# A nanobody against DNA polymerase III subunit psi

The target is the psi subunit of DNA polymerase III from Bacteroidota, possibly a single domain of it.

Target sequence: METALFESIFSEQLYTVNTAPTIVITQPWEKIEIEERTLLSKILSALRLSLETVSIKYQPSLDLSHWAQKPKHLIYFGEPVKGLPQYEVVEANGVSIVISESLKDLLPNDATRKKLWLALKKQFSV

Starting nanobody (VHH): DVQLQASGGGSVQAGGSLRLSCVASQNIPSNDLMGWYRQVPGSQRERVALIQGRRTIYAGSVEGRFTISRDNAKNSIYLQMNNLKPEDSAVYYCRAIGIFDYWGQGTQVTVSS

Predicted starting complex, target first:
């Protein structure tokens, strides 16, 4: 009885694995320039994350309908999404989402990088 | 804000050498990307040489002739330019990329035939 309860508690904790934060990019990784990859890496590092600890997914658009498992946190880099604000935390179906311009457009724009950082701080509670 | 100050430009004859320096106003983490870009009037800035940690990347047109290096103690990067050609004439800009993207003011390099 005690052993089974103890194993059930630990088994539930083990099966309740937090999904790694997911980064959606709208160009293949191979076409992301080193300047853009560096920007992403530094943003992740400021959130105490790394390219090795996140899931990077390439999709032409923000569409989660076919995902088998949805992340707790998602950051989207791409074209504007109709009906959703950029640089704000959006909660949808248990997913926390922040929408940003592409890394290419974000890189030269200090103002939008600041907006993104403020949104990410709220999203990750940092 | 980080300020980048580029220097070392000037006029030389083809085949000559110049050494560009770029000093940052504060410490730049070694894993930030730093480098040199150049621009001729009417064209977009083009990548010349990049350094990030121990990694270096060069444009094909300058590989074997230019060498980028970094001195973290002096918050500086350098571009040694050897065997200069007239087509290397441009304004050279240093850049630092981390969370923010910083550009230095350019330094003119002029290579005469």
């Amino acid at each position: 009885m005690e052993t089974a309860l103890f194993e059930s508690i630990f088994s539930e904790q083990l099966y309740t694995v937090n999904t790694a934060p997911t980064i959606v990019i709208t160009q293949p990784w191979e076409k992301i320039e080193i300047e853009e990859r560096t920007l992403l890496s530094k943003i992740l590092s400021a959130l105490r994350l790394s390219l090795e600890t996140v899931s990077i997914k390439y999709q032409p658009s923000l569409d989660l309908s076919h995902w088998a498992q949805k992340p707790k946190h998602l950051i989207y880099f791409g074209e504007p999404v109709k009906g959703l604000p950029q640089y704000e935390v959006v909660e949808a179906n248990g997913v926390s989402i922040v929408i940003s311009e592409s890394l290419k457009d974000l890189l030269p724009n200090d103002a939008t990088r600041k907006k993104l950082w403020l949104a990410l701080k709220k999203q990750f509670s940092v | 804000d980080v300020q980048l100050q580029a220097s070392g430009g000037g006029s030389v004859q083809a085949g000559g050498s110049l050494r560009l320096s770029c000093v940052a106003s504060q410490n730049i983490p070694s894993n930030d990307l730093m480098g040199w870009y150049r621009q001729v009037p009417g064209s977009q800035r083009e990548r010349v040489a990049l350094i990030q940690g121990r990694r270096t990347i060069y444009a094909g047109s300058v590989e074997g002739r230019f060498t980028i290096s970094r001195d973290n103690a002096k918050n500086s990067i350098y571009l040694q330019m050897n065997n200069l050609k007239p087509e290397d004439s441009a304004v050279y800009y240093c850049r630092a990329i981390g969370i923010f993207d910083y550009w230095g003011q350019g330094t003119q390099v002029t290579v005469s035939s």

Numbering runs sequentially along each chain and follows no antibody scheme. All structures and outcomes here are computed, and none is measured.

The site is largely helical. In the starting model, binder Leu33 rests against target Ile34, Glu35 and Thr38, while binder Asn31 and Asp32 meet target Lys42. Framework residues Tyr37 and Arg47 engage target Glu35, and the binder's CDR3 loop reaches target Leu107, Arg113 and Lys114.

## 1. Asn31Asp

The CDR1 mutation Asn31Asp is predicted to bind better than the starting design and is carried forward. The asparagine's hydrogen bond to target Lys42 becomes a salt bridge. Aspartate has nearly the same shape, so the gain probably comes from pairing opposite charges.

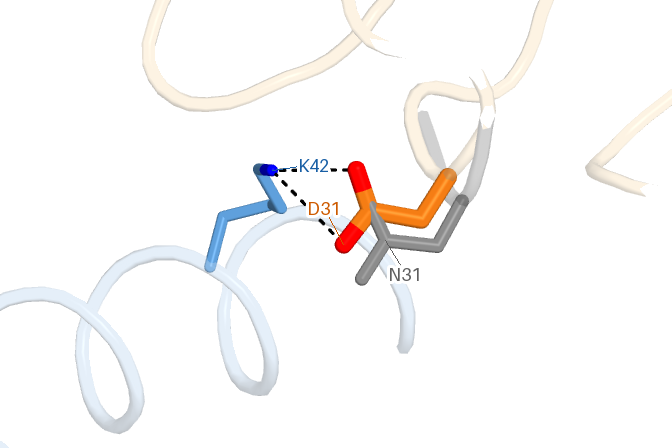
Asn31Asp beside target Lys42, with the old side chain gray, the new one orange and the target blue. Throughout, dashed lines are the polar contacts of just the one model drawn; only those that persist from model to model count as bonds in the text.

## 2. Leu50Asn and Gln52Glu

Together, Leu50Asn and Gln52Glu in CDR2 come out far behind the best design so far in the prediction. Beforehand, Leu50 grazes target Ile34 and Glu35, and Gln52 hydrogen-bonds to target Thr38. The candidate cannot be placed reliably. Added negative charge near Glu35 may contribute, but the two mutations cannot be judged separately.

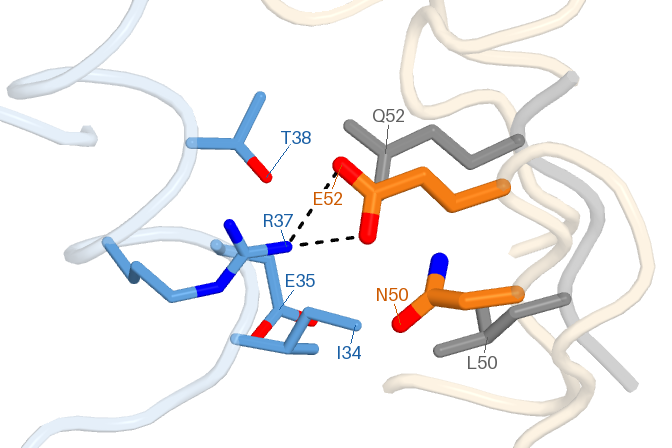
Leu50Asn and Gln52Glu with target Ile34, Glu35, Arg37 and Thr38.

## 3. Leu33Val

With Leu33Val in CDR1, the nanobody is predicted to bind far worse. Leucine lies against target Ile34, Glu35 and Thr38, whereas valine yields no dependable model of the complex. The shorter side chain may fail to span this patch.

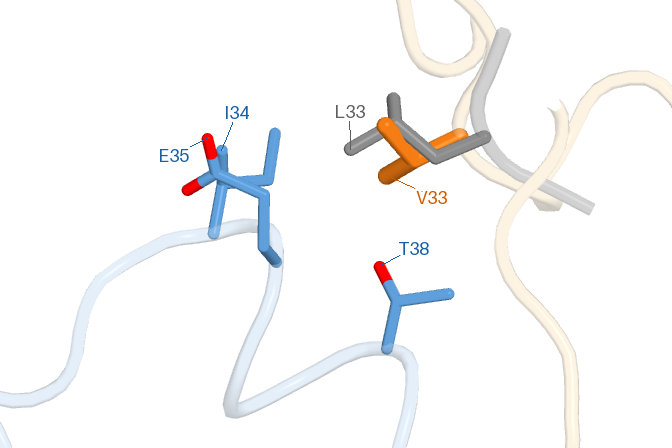
Leu33Val with target Ile34, Glu35 and Thr38.

## 4. Asp101Leu

Asp101Leu, in CDR3, falls far behind in the prediction. Leucine keeps aspartate's contact with target Leu107 and adds one with Arg113, while binder Ile99 loses its backbone hydrogen bond to that arginine. Extra packing is not necessarily a gain, and an acid may suit this basic neighborhood better.

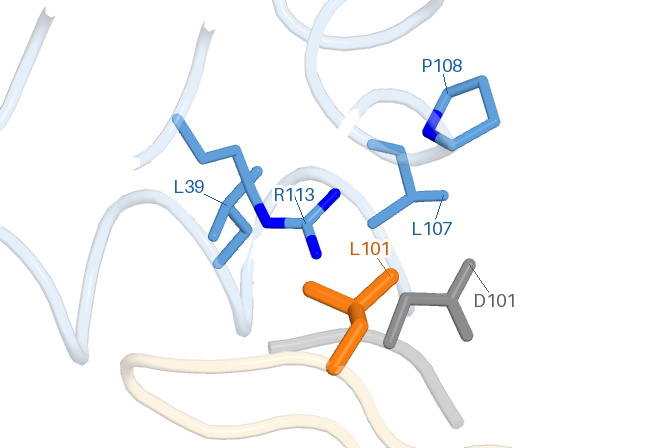
Asp101Leu with target Leu39, Leu107, Pro108 and Arg113.

## 5. Leu33Phe

The Leu33Phe candidate is predicted to bind far worse. Leucine's fit against target Ile34, Glu35 and Thr38 gives way to an uncertain placement. Since both smaller and larger hydrophobic residues fare badly, shape seems to matter more here than hydrophobicity alone.

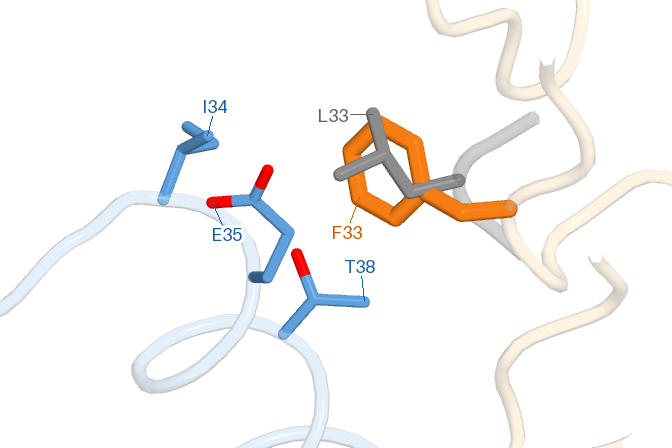
Leu33Phe with target Ile34, Glu35 and Thr38.

## 6. Gly98Leu

Gly98Leu in CDR3 comes out far behind in the prediction. Glycine lightly touches target Leu39 and Lys42, and with leucine no convincing complex emerges. There may be no room for a side chain, or the loop may need glycine's backbone freedom.

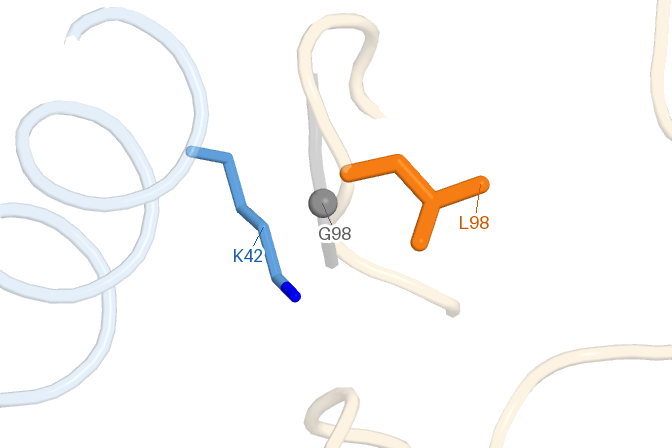
Gly98Leu with target Lys42.

## 7. Ser30Thr

Ser30Thr in CDR1 leaves predicted binding about the same and is not kept. Neither residue makes lasting contact with the target, which probably explains why an extra methyl group matters little.

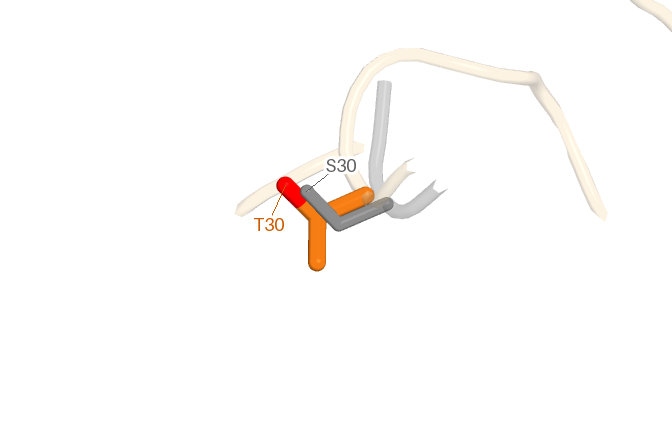
Ser30Thr, with no target residue close enough to draw.

## 8. Arg55Leu

The CDR2 mutation Arg55Leu is predicted to bind worse. Both side chains only brush target Ile34, so local contacts do not explain the result. Elsewhere, binder Asp101 loses its packing against target Leu107, suggesting a shift in how the nanobody sits.

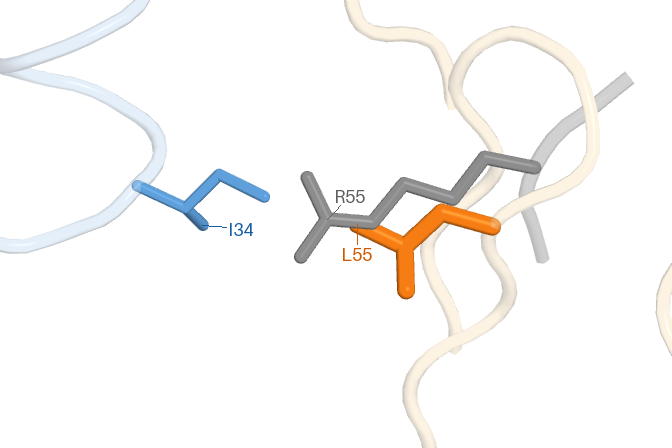
Arg55Leu with target Ile34.

## 9. Asp31Ala and Gln52Leu

Combining Asp31Ala with Gln52Leu puts the candidate far behind in the prediction. Position 31 trades its salt bridge with target Lys42 for a backbone hydrogen bond, and position 52 loses its hydrogen bond to target Thr38. Binder Leu33 also stops packing against target Ile34. Any of these losses could contribute.

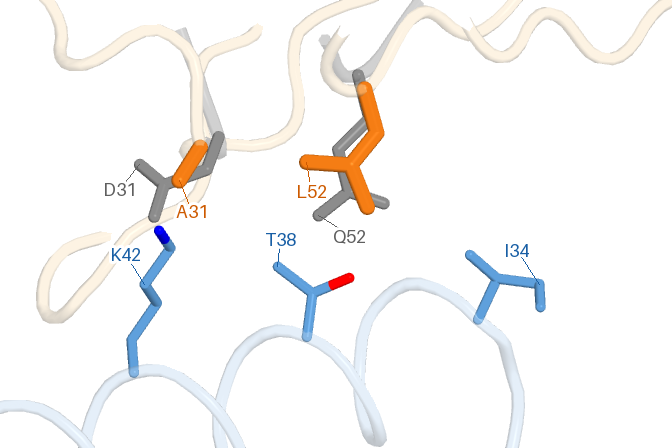
Asp31Ala and Gln52Leu with target Ile34, Thr38 and Lys42.

## 10. Arg55Ile and Ile97Arg

A candidate with Arg55Ile in CDR2 and Ile97Arg in CDR3 is predicted to bind far worse. Originally Arg55 skims target Ile34 and Ile97 presses against target Glu35, but the new contacts are too uncertain to read. Arginine might seem a natural partner for Glu35, yet could be too long for this space. Neither mutation is tested alone.

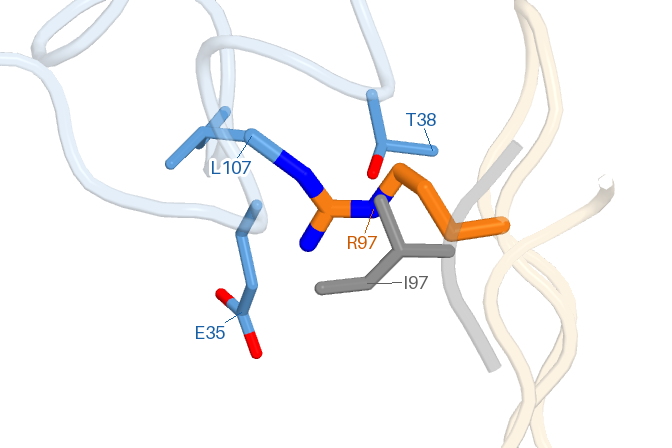
Ile97Arg with target Glu35, Thr38 and Leu107.

## 11. Leu33Ala and Asp101Ser

Leu33Ala with Asp101Ser comes out far behind in the prediction. The pair shortens the side chains that meet target Ile34, Glu35 and Thr38 on one side and Leu107 on the other, and no reliable arrangement results. Both positions have already proved sensitive, so either may be responsible.

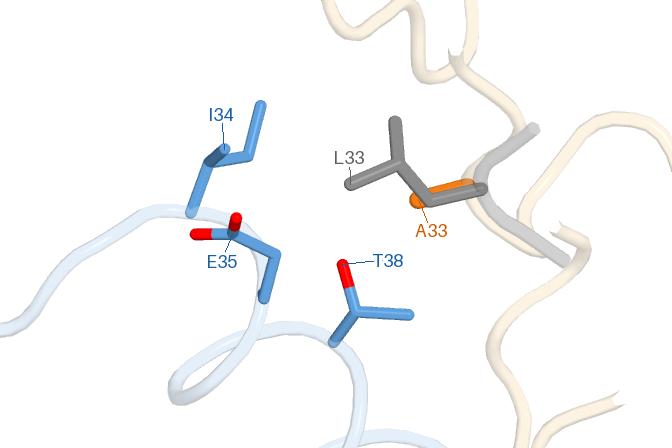
Leu33Ala with target Ile34, Glu35 and Thr38.

## 12. Pro29Ser and Ile97Val

Pro29Ser in CDR1 and Ile97Val in CDR3 come out ahead in the prediction, and both join Asn31Asp in the best design so far. Position 29 only grazes target Lys42, before and after. Val97 keeps the contact with target Glu35 and adds Thr38.

Nearby, binder Arg95 gains a salt bridge with Glu35, and binder Ile99 settles against target Ile43. The smaller valine may let CDR3 sit closer, although replacing proline could also help by relaxing CDR1.

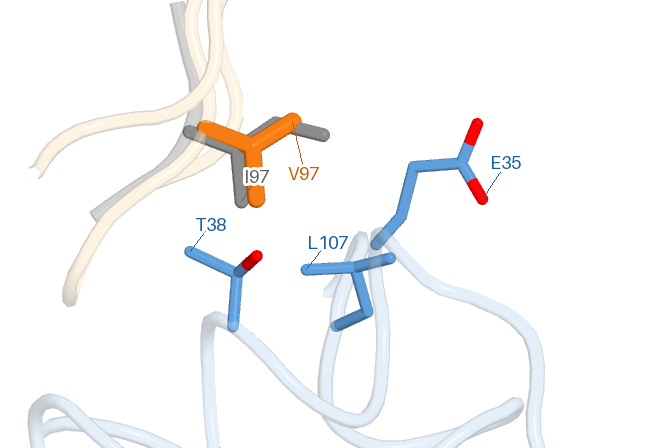
Ile97Val with target Glu35, Thr38 and Leu107.

## 13. Gly98Lys and Asp101Ser

With Gly98Lys and Asp101Ser in CDR3, the nanobody is predicted to bind far worse. Gly98 lies just within reach of target Thr38, Leu39 and Lys42, and Asp101 rests on target Leu107, but the mutated binder has no trustworthy placement. Lysine may crowd the helix or repel Lys42, though its effect cannot be separated from losing the aspartate.

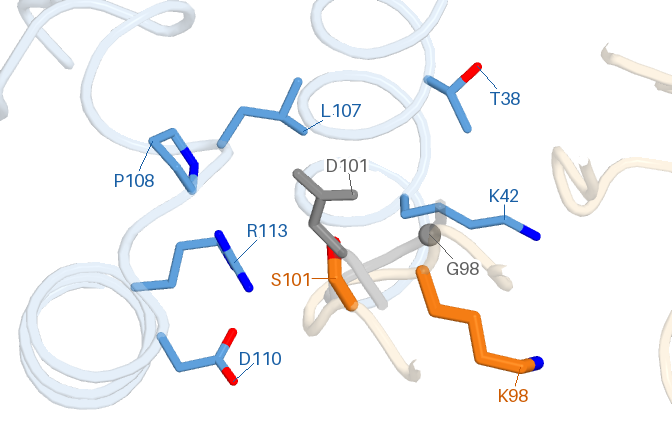
Gly98Lys and Asp101Ser with target Thr38, Lys42, Leu107, Pro108, Asp110 and Arg113.

## 14. Asp31Gln

Asp31Gln lands far behind in the prediction. In the best design so far, Asp31 makes only glancing contact with target Thr38 and Lys42, and glutamine does the same, so contacts do not explain the drop. Lost attraction to Lys42 is plausible, since asparagine, and alanine in a double mutant, also trail aspartate.

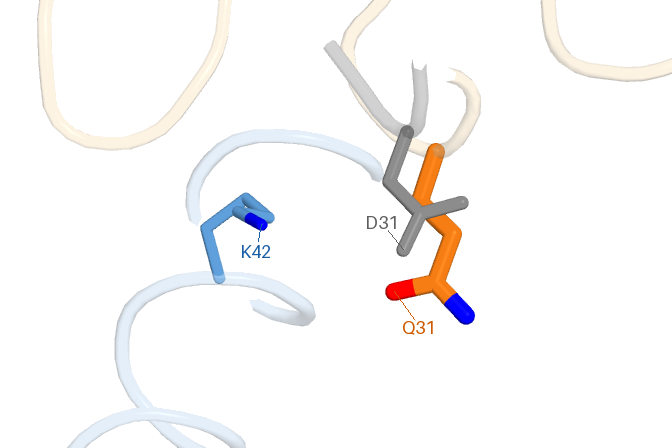
Asp31Gln with target Lys42.

## 15. Ile99Gln

The CDR3 mutation Ile99Gln is predicted to bind better and is retained. Isoleucine lies against target Lys42 and Ile43, with a backbone hydrogen bond to Arg113. Glutamine keeps only the Ile43 packing, so the contacts do not account for the gain. A polar tip may be better suited to partial exposure to water.

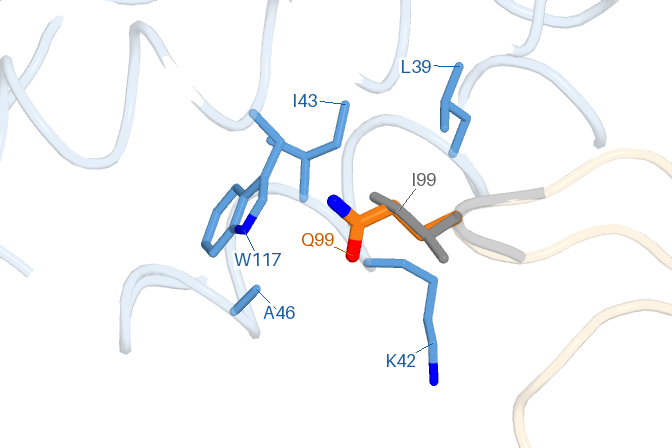
Ile99Gln with target Leu39, Lys42, Ile43, Ala46 and Trp117.

## 16. Arg54Gly

Arg54Gly in CDR2 comes out about level in the prediction and is not adopted. Neither residue steadily touches the target, which may be why removing a large, charged side chain has so little effect.

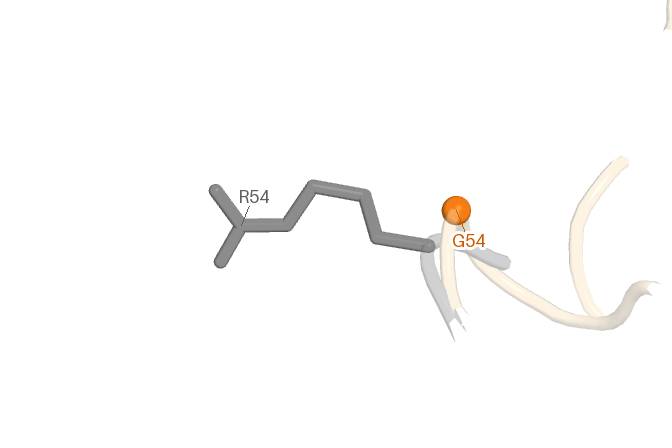
Arg54Gly, with no target residue near enough to show.

## 17. Arg54Gly and Ile57Tyr

Pairing Arg54Gly with Ile57Tyr in CDR2 leaves predicted binding essentially unchanged, and neither is kept. Position 54 still has no steady contact, and tyrosine gives up isoleucine's faint touch on target Ile34. That contact appears dispensable.

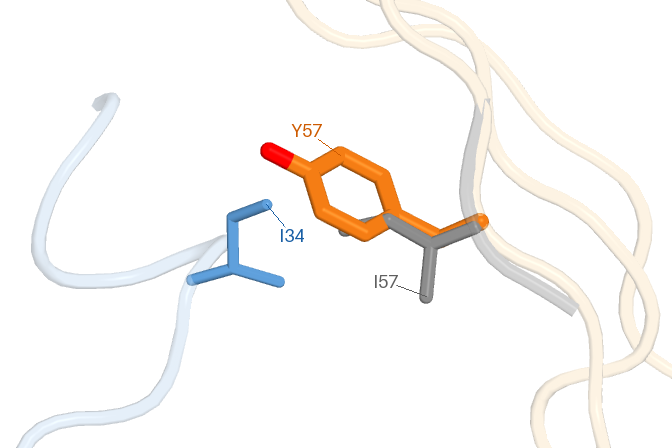
Ile57Tyr with target Ile34.

## The final design

The best design overall carries Pro29Ser, Asn31Asp, Ile97Val and Ile99Gln. It is predicted to bind far better than the start, and its interface is modelled with confidence.

Final sequence: DVQLQASGGGSVQAGGSLRLSCVASQNISSDDLMGWYRQVPGSQRERVALIQGRRTIYAGSVEGRFTISRDNAKNSIYLQMNNLKPEDSAVYYCRAVGQFDYWGQGTQVTVSS

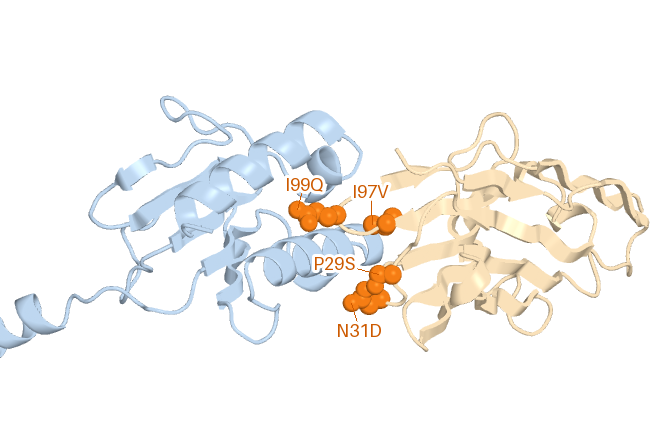
The final complex, with the target pale blue, the binder pale orange and side chains that differ from the start as orange spheres.

## What this target wants from a binder

The predictions favor complementary charges along the target helix. In the final model, acidic binder residues Asp31 and Asp32 form salt bridges with target Lys42. Basic Arg47 and Arg95 pair with target Glu35, and Arg47 also with Glu33. Binder Tyr37 and Gln52 add hydrogen bonds to target Glu35 and Thr38, respectively.

For packing, they favor closely fitted side chains: leucine at binder position 33 against target Ile34, Glu35 and Thr38, and valine at 97, tested only alongside Ser29, against Glu35 and Thr38. Polar residues pack here too, with binder Gln99 on target Ile43 and binder Asp101 on target Leu107.

The predictions disfavor resizing binder Leu33, neutralizing Asp31 or Asp101, putting a large side chain at Gly98, and making Arg55 hydrophobic. Candidates that replace Gln52 or put arginine at 97 also fall behind, though each carries a second mutation. The mutations tried at binder positions 30, 54 and 57 make little predicted difference.